A small alanine sits among glutamates on one helix of the target, an acyl carrier protein from the TACK group of archaea. With a nearby valine and leucine, it makes a hydrophobic patch edged with negative charge. The binder is a nanobody, numbered sequentially along its chain rather than by an antibody scheme. Every structure and binding outcome here is computed, and none is measured.

Target sequence: MSSVEEKVKKIIADVFNVKPEDLKDETSFVADLRAKSADVVELIALLEEEFKIEIPLSEALKNRTVGDACRYIERKISGG

Starting nanobody: EVQLVESGGGLVQAGGSLRLSCVASGITLSKYILAWYRQPPGNERDWVATIFNKRTYYADSVKGRFTVSRDNAKNTLYLQMNSLEPEDTATYYCWDRRNKIWGQGTLVTVSS

Computed backbone of the complex, before any changes:
Amino acid sequence: MSSVEEKVKKIIADVFNVKPEDLKDETSFVADLRAKSADVVELIALLEEEFKIEIPLSEALKNRTVGDACRYIERKISGG
Amino acid sequence: EVQLVESGGGLVQAGGSLRLSCVASGITLSKYILAWYRQPPGNERDWVATIFNKRTYYADSVKGRFTVSRDNAKNTLYLQMNSLEPEDTATYYCWDRRNKIWGQGTLVTVSS
């Protein structure tokens, strides 16, 4: 597990009140974590602060799984 | 003691306006993620608005009518509520995500 992936999973786990080790790449925000609009907004805010990046809501909504989110963050910090 | 205290609630006619305040004591109010939630009578707490740095987000039901803001000098989070409807009747709570604390709530009743 990369350092980025570890940090992303810890933040997701905190927002959704689960253990980071229970999050898998295929874990769905909507179907598995029951994400609501408030959760997505909090997640965006925490990730932007942690990684010092901007995450437009429209881009965030394209990430259906935890694995998608990790890959998205890795791309953003690697060059945009 | 660390507390968030909401005020500004009351009885207002439909179409009216209220401004809610949330004042922190014992801590500096977090600037990372601050939010307003509301709990209609007999229902779950619903998200209303979030402010993070200079960005604001709103639930669809309040977009265009409510404005969240903060005043760091006064250690206060605000919710300006305009064009109030009876469906806005609820106890309103502020939430500081960083410190993971809720306020005590302030009741807003909107009569038709």

The alanine is the target's Ala45, initially covered by the binder's Ile33 and Phe52. The binder's Trp47, Thr50 and Tyr57 gather around the target's Val41, while Arg55, Arg97 and Lys100 reach for the acidic rim. Each variant is made from the best design so far, the incumbent, and compared with it.

## Positions 31 and 33

With lysine 31 to aspartate and isoleucine 33 to leucine, both in CDR1, the nanobody is predicted to perform worse than the incumbent. Position 31 has no stable target contact in either form. Ile33 spans the target's Glu42, Ala45 and Leu46, whereas leucine keeps only Glu42. Reduced coverage or extra negative charge near an acidic target could be responsible, and both mutations are dropped.

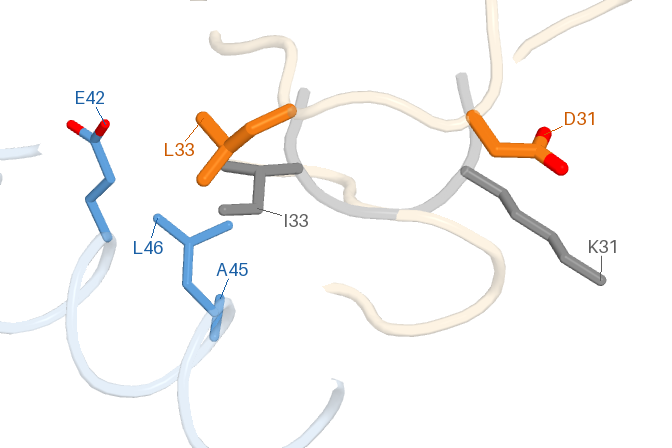
Lysine 31 to aspartate and isoleucine 33 to leucine near the target's Glu42, Ala45 and Leu46, with old side chains gray, new ones orange and target residues blue. The close-ups each come from a single predicted structure, whose polar contacts are dashed; a bond that most other predictions lack is treated as absent in the text.

## Position 53

Here asparagine 53 to arginine, in CDR2, keeps predicted binding about steady. The asparagine has no lasting contact, and arginine only grazes the target's Glu49. The charge suits the surface but seems too loosely engaged to help, so the incumbent stays.

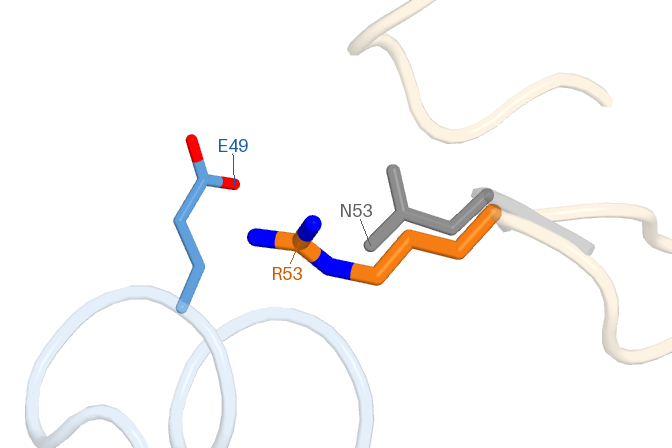
Asparagine 53 to arginine, with the target's Glu49.

## Position 97

If arginine 97 to tyrosine is introduced into CDR3, binding is expected to weaken. Arg97 forms salt bridges with the target's Asp14 and Glu42 and a hydrogen bond to the Asp14 backbone. Tyrosine merely rests against Glu42. New polar contacts from the binder's Arg55 and Arg98 apparently cannot replace a cation between two carboxylates, and the arginine is retained.

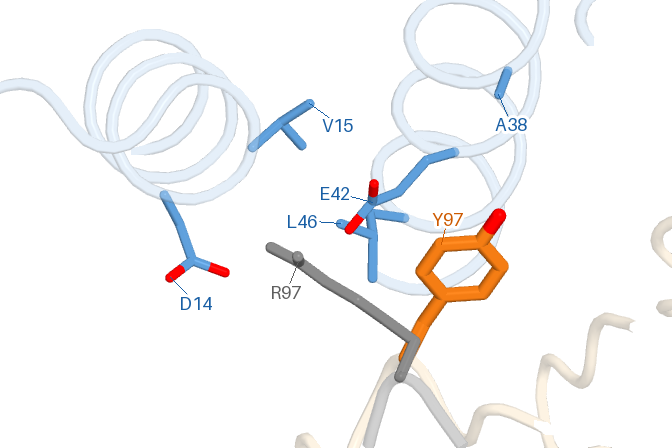
Arginine 97 to tyrosine among the target's Asp14, Val15, Ala38, Glu42 and Leu46.

## Position 57

With tyrosine 57 to tryptophan in CDR2, the target should find the nanobody a tighter partner, by prediction. Tyrosine lies against the target's Val41, and the larger indole extends to Ala45 as well, plausibly burying more of the hydrophobic patch. This variant becomes the incumbent.

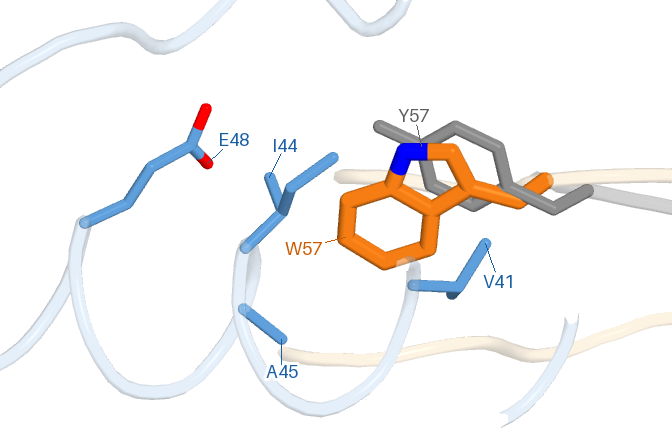
Tyrosine 57 to tryptophan beside the target's Val41, Ile44, Ala45 and Glu48.

## Position 33

Isoleucine 33 to asparagine is flagged for a possible large loss of predicted affinity. Where isoleucine fits against the target's Glu42, Ala45 and Leu46, asparagine only brushes the first two. A short polar amide is probably a poor cover for this nonpolar surface, and it is not kept.

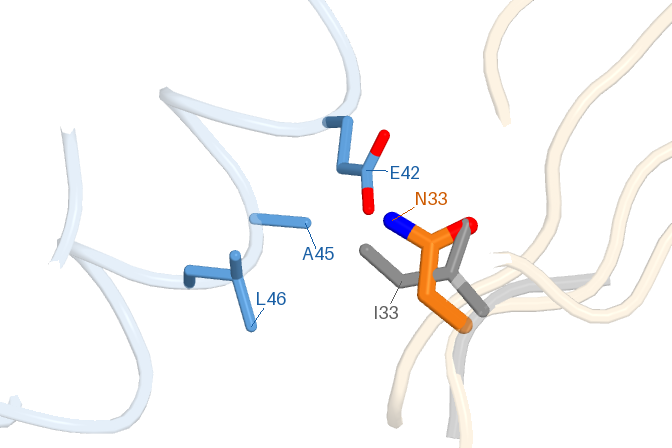
Isoleucine 33 to asparagine, with the target's Glu42, Ala45 and Leu46.

## Positions 33 and 50

Isoleucine 33 to histidine with threonine 50 to aspartate is computed to bind far more weakly than the incumbent. The original residues meet the target's Glu42, Ala45 and Leu46 and its Val41, respectively. The variant cannot be placed reliably, so its contacts are unknown. Burying a carboxylate against valine could be costly, but histidine may share the blame. Neither is kept.

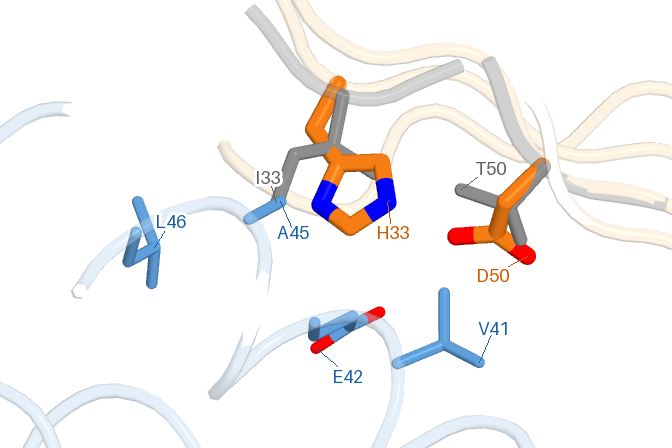
Isoleucine 33 to histidine and threonine 50 to aspartate, laid onto the incumbent's pose by the target's Val41, Glu42, Ala45 and Leu46.

## Positions 32 and 53

The form carrying tyrosine 32 to histidine in CDR1 and asparagine 53 to arginine is predicted to outperform the incumbent. In the incumbent, Tyr32 touches the target's Leu46 and Asn53 hydrogen bonds to Glu49. Neither replacement holds a stable contact, and the binder's Arg97 loses its hydrogen bond to the target's Asp14 backbone. The contacts do not explain the gain, but both mutations carry forward.

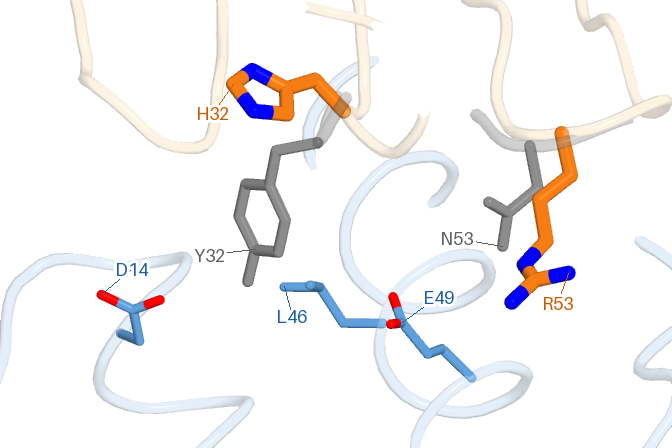
Tyrosine 32 to histidine and asparagine 53 to arginine, with the target's Asp14, Leu46 and Glu49.

## Positions 33 and 55

Here isoleucine 33 to leucine with arginine 55 to glycine, the latter in CDR2, leaves modelled binding about level. Position 33 trades the target's Ala45 and Leu46 for Glu42, while the binder's Phe52 picks up Leu46. Glycine gives up the salt bridge to the target's Glu48, which suggests that this bridge is dispensable or its loss is offset. The incumbent stands.

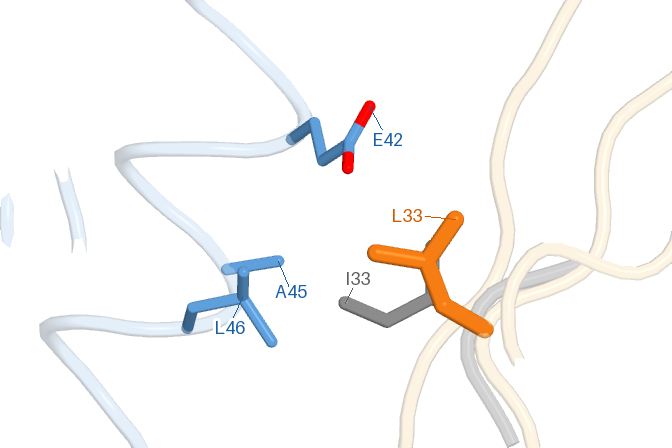
Isoleucine 33 to leucine near the target's Glu42, Ala45 and Leu46.

## Positions 52 and 57

If phenylalanine 52 to lysine and tryptophan 57 to leucine are introduced into CDR2, predicted binding falls sharply. Phe52 had covered the target's Ala45 and Glu49, and Trp57 its Val41. No trustworthy pose emerges for the variant. Removing two rings while putting a charge by the patch probably undermines the hydrophobic core, though the effects cannot be separated. Both are discarded.

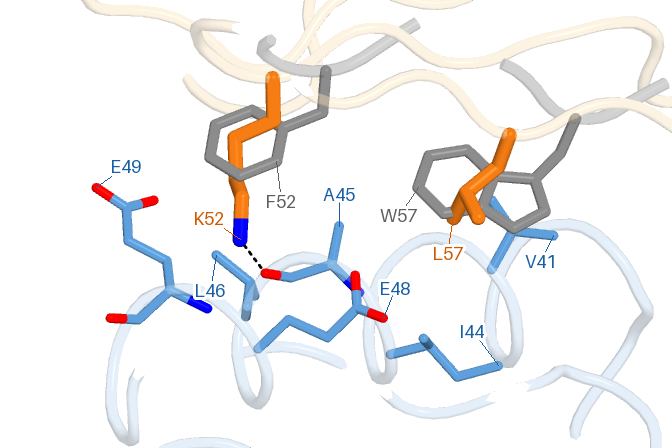
Phenylalanine 52 to lysine and tryptophan 57 to leucine, with the target's Val41, Ile44, Ala45, Leu46, Glu48 and Glu49.

## Position 100

With lysine 100 to tyrosine in CDR3, the nanobody is expected to be an essentially unchanged partner. A salt bridge to the target's Asp14 gives way to a glancing touch. The binder's Arg97 also pairs with that aspartate, perhaps making the lysine redundant. The incumbent keeps Lys100.

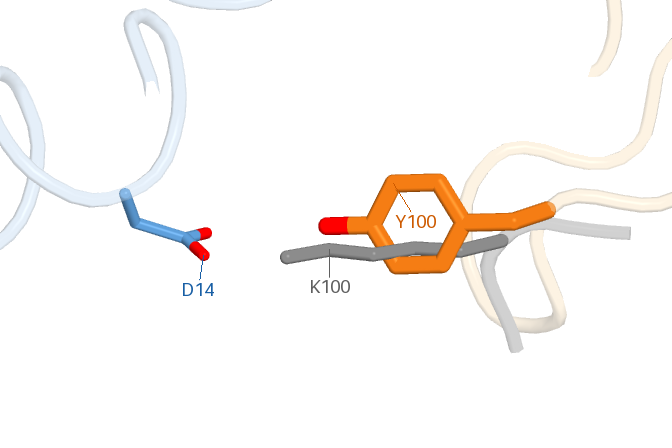
Lysine 100 to tyrosine beside the target's Asp14.

## Positions 33 and 52

Isoleucine 33 to tyrosine with phenylalanine 52 to methionine is flagged for a possible gain in predicted affinity. Position 33 moves from the target's Ala45 and Leu46 to Glu42 and Ala45, and the binder's Arg97 takes up Leu46. Methionine preserves phenylalanine's contacts with Ala45 and Glu49. Its flexibility may accommodate the new ring, but neither mutation can be credited alone. The pair enters the incumbent.

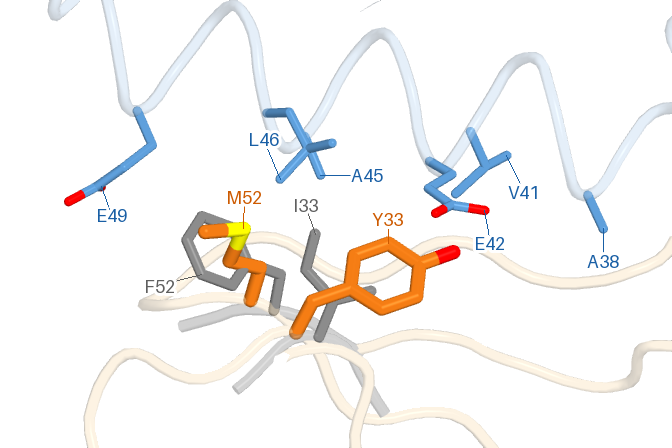
Isoleucine 33 to tyrosine and phenylalanine 52 to methionine, with the target's Ala38, Val41, Glu42, Ala45, Leu46 and Glu49.

## Positions 33 and 53

Tyrosine 33 to leucine with arginine 53 to asparagine is computed to be roughly equivalent to the incumbent. Leucine keeps the target's Glu42 and exchanges Ala45 for Leu46. Arg53 by now forms a salt bridge with the target's Glu49 but lies near its Lys52, so asparagine's hydrogen bond to Glu49, free of that repulsion, may be a fair trade. The binder's Arg97 also regains its bond to the Asp14 backbone. Neither mutation is adopted.

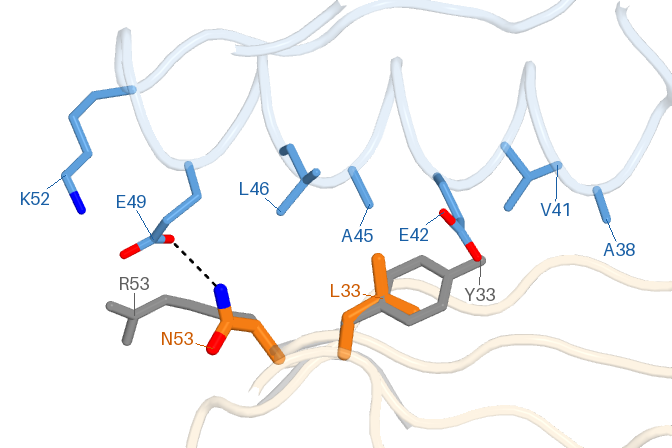
Tyrosine 33 to leucine and arginine 53 to asparagine, with the target's Ala38, Val41, Glu42, Ala45, Leu46, Glu49 and Lys52.

## Positions 33 and 97

The form with tyrosine 33 to phenylalanine and arginine 97 to methionine is predicted to perform far worse than the incumbent. The ring leaves the target's Glu42 to lie along Ala45, Leu46 and Glu49. Methionine touches Glu42 but loses Leu46 and both salt bridges, while the binder's Arg55 and Lys100 gain contacts. Given the earlier tyrosine at 97, the missing charge is the likelier cause. The incumbent stays.

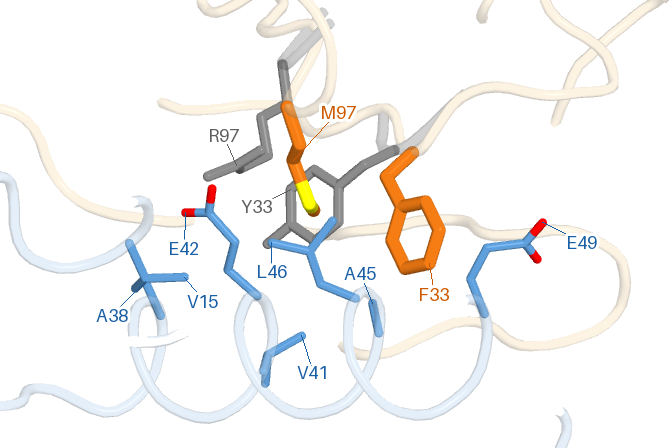
Tyrosine 33 to phenylalanine and arginine 97 to methionine, with the target's Val15, Ala38, Val41, Glu42, Ala45, Leu46 and Glu49.

## Positions 33 and 53

Here tyrosine 33 to serine with arginine 53 to lysine lowers predicted binding greatly. Lysine reproduces both the bridge to the target's Glu49 and the close approach to its Lys52, and the binder's Arg97 recovers its backbone bond. Serine loses Glu42 and scarcely reaches Ala45, so suspicion falls on the uncovered patch. The variant is set aside.

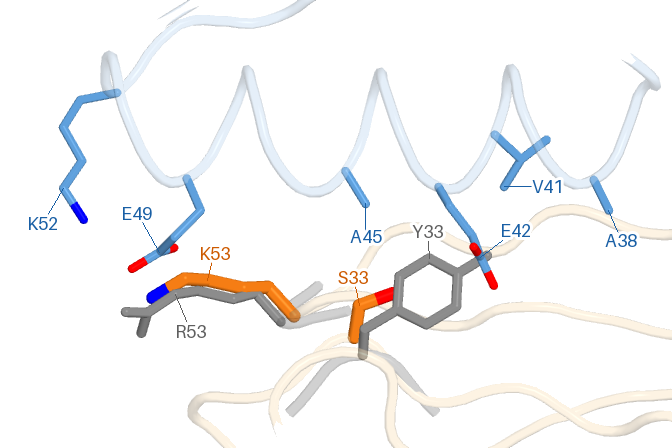
Tyrosine 33 to serine and arginine 53 to lysine, with the target's Ala38, Val41, Glu42, Ala45, Glu49 and Lys52.

## Position 33

If tyrosine 33 to leucine is introduced alone, binding is expected to stay about the same. Leucine keeps the target's Glu42 and Ala45 and adds Leu46. In this background, nonpolar bulk seems to suffice without a ring or hydroxyl. Tyr33 remains in the incumbent.

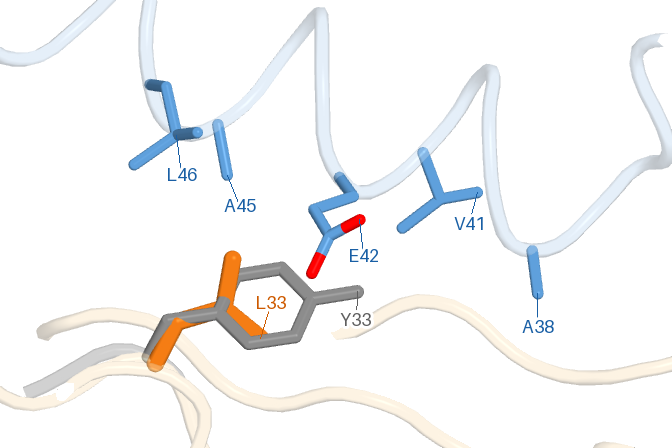
Tyrosine 33 to leucine, with the target's Ala38, Val41, Glu42, Ala45 and Leu46.

## Positions 33 and 97

With tyrosine 33 to aspartate and arginine 97 to valine, the target is predicted to find a far looser partner. Aspartate retains only the target's Ala45, and valine only Leu46, with both salt bridges gone. The pose shifts: the binder's Arg55, Trp57 and Arg98 find new contacts, while Trp47, Met52 and Arg53 lose old ones. Adding an acid and removing a base probably both sit badly with this acidic surface, and neither is kept.

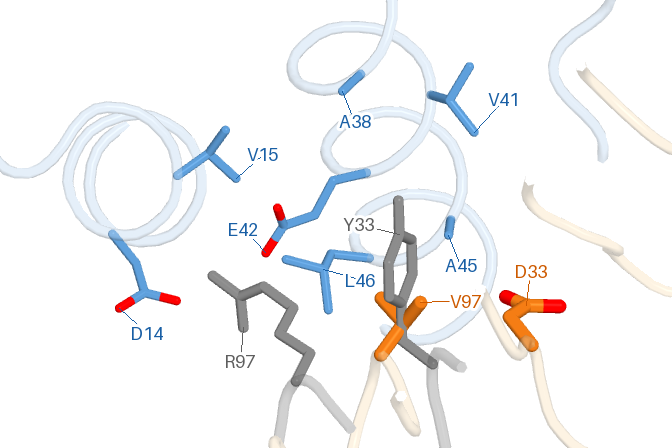
Tyrosine 33 to aspartate and arginine 97 to valine, with the target's Asp14, Val15, Ala38, Val41, Glu42, Ala45 and Leu46.

## What the target wants

The best design carries His32, Tyr33, Met52, Arg53 and Trp57. It is predicted to bind far better than the starting nanobody, with a confidently modelled interface.

Final nanobody: EVQLVESGGGLVQAGGSLRLSCVASGITLSKHYLAWYRQPPGNERDWVATIMRKRTWYADSVKGRFTVSRDNAKNTLYLQMNSLEPEDTATYYCWDRRNKIWGQGTLVTVSS

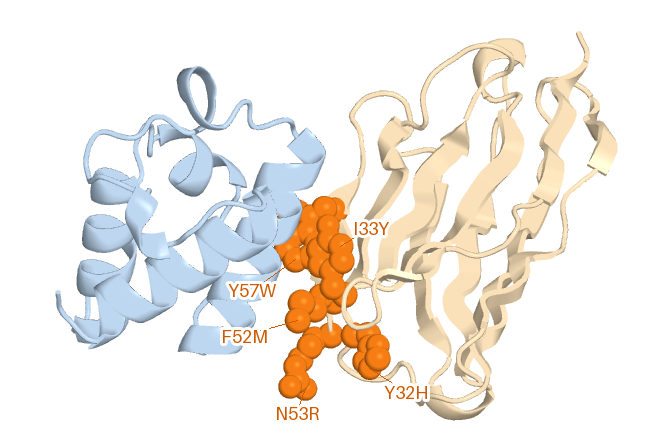
The final complex, with the target pale blue, the binder pale orange and side chains that differ from the start as orange spheres.

The predictions favor a substantial hydrophobic cover over the target's Val41, Ile44, Ala45 and Leu46. Tryptophan at binder position 57 is the one improvement traced to a single mutation. Position 33 suits tyrosine or, in the final background, leucine, with methionine alongside at 52. Trp47 and Thr50 complete the cover around Val41, although neither is tested alone.

On the rim, the predictions favor arginine at binder position 97, bridging the target's Asp14 and Glu42, since every variant lacking it fares worse. The charges at 53, 55 and 100 look more negotiable, and His32 has no clear contact role. The things to avoid are small polar residues at 33, a neutral residue at 97 and, on the less certain evidence of paired mutations, charged side chains against the hydrophobic patch.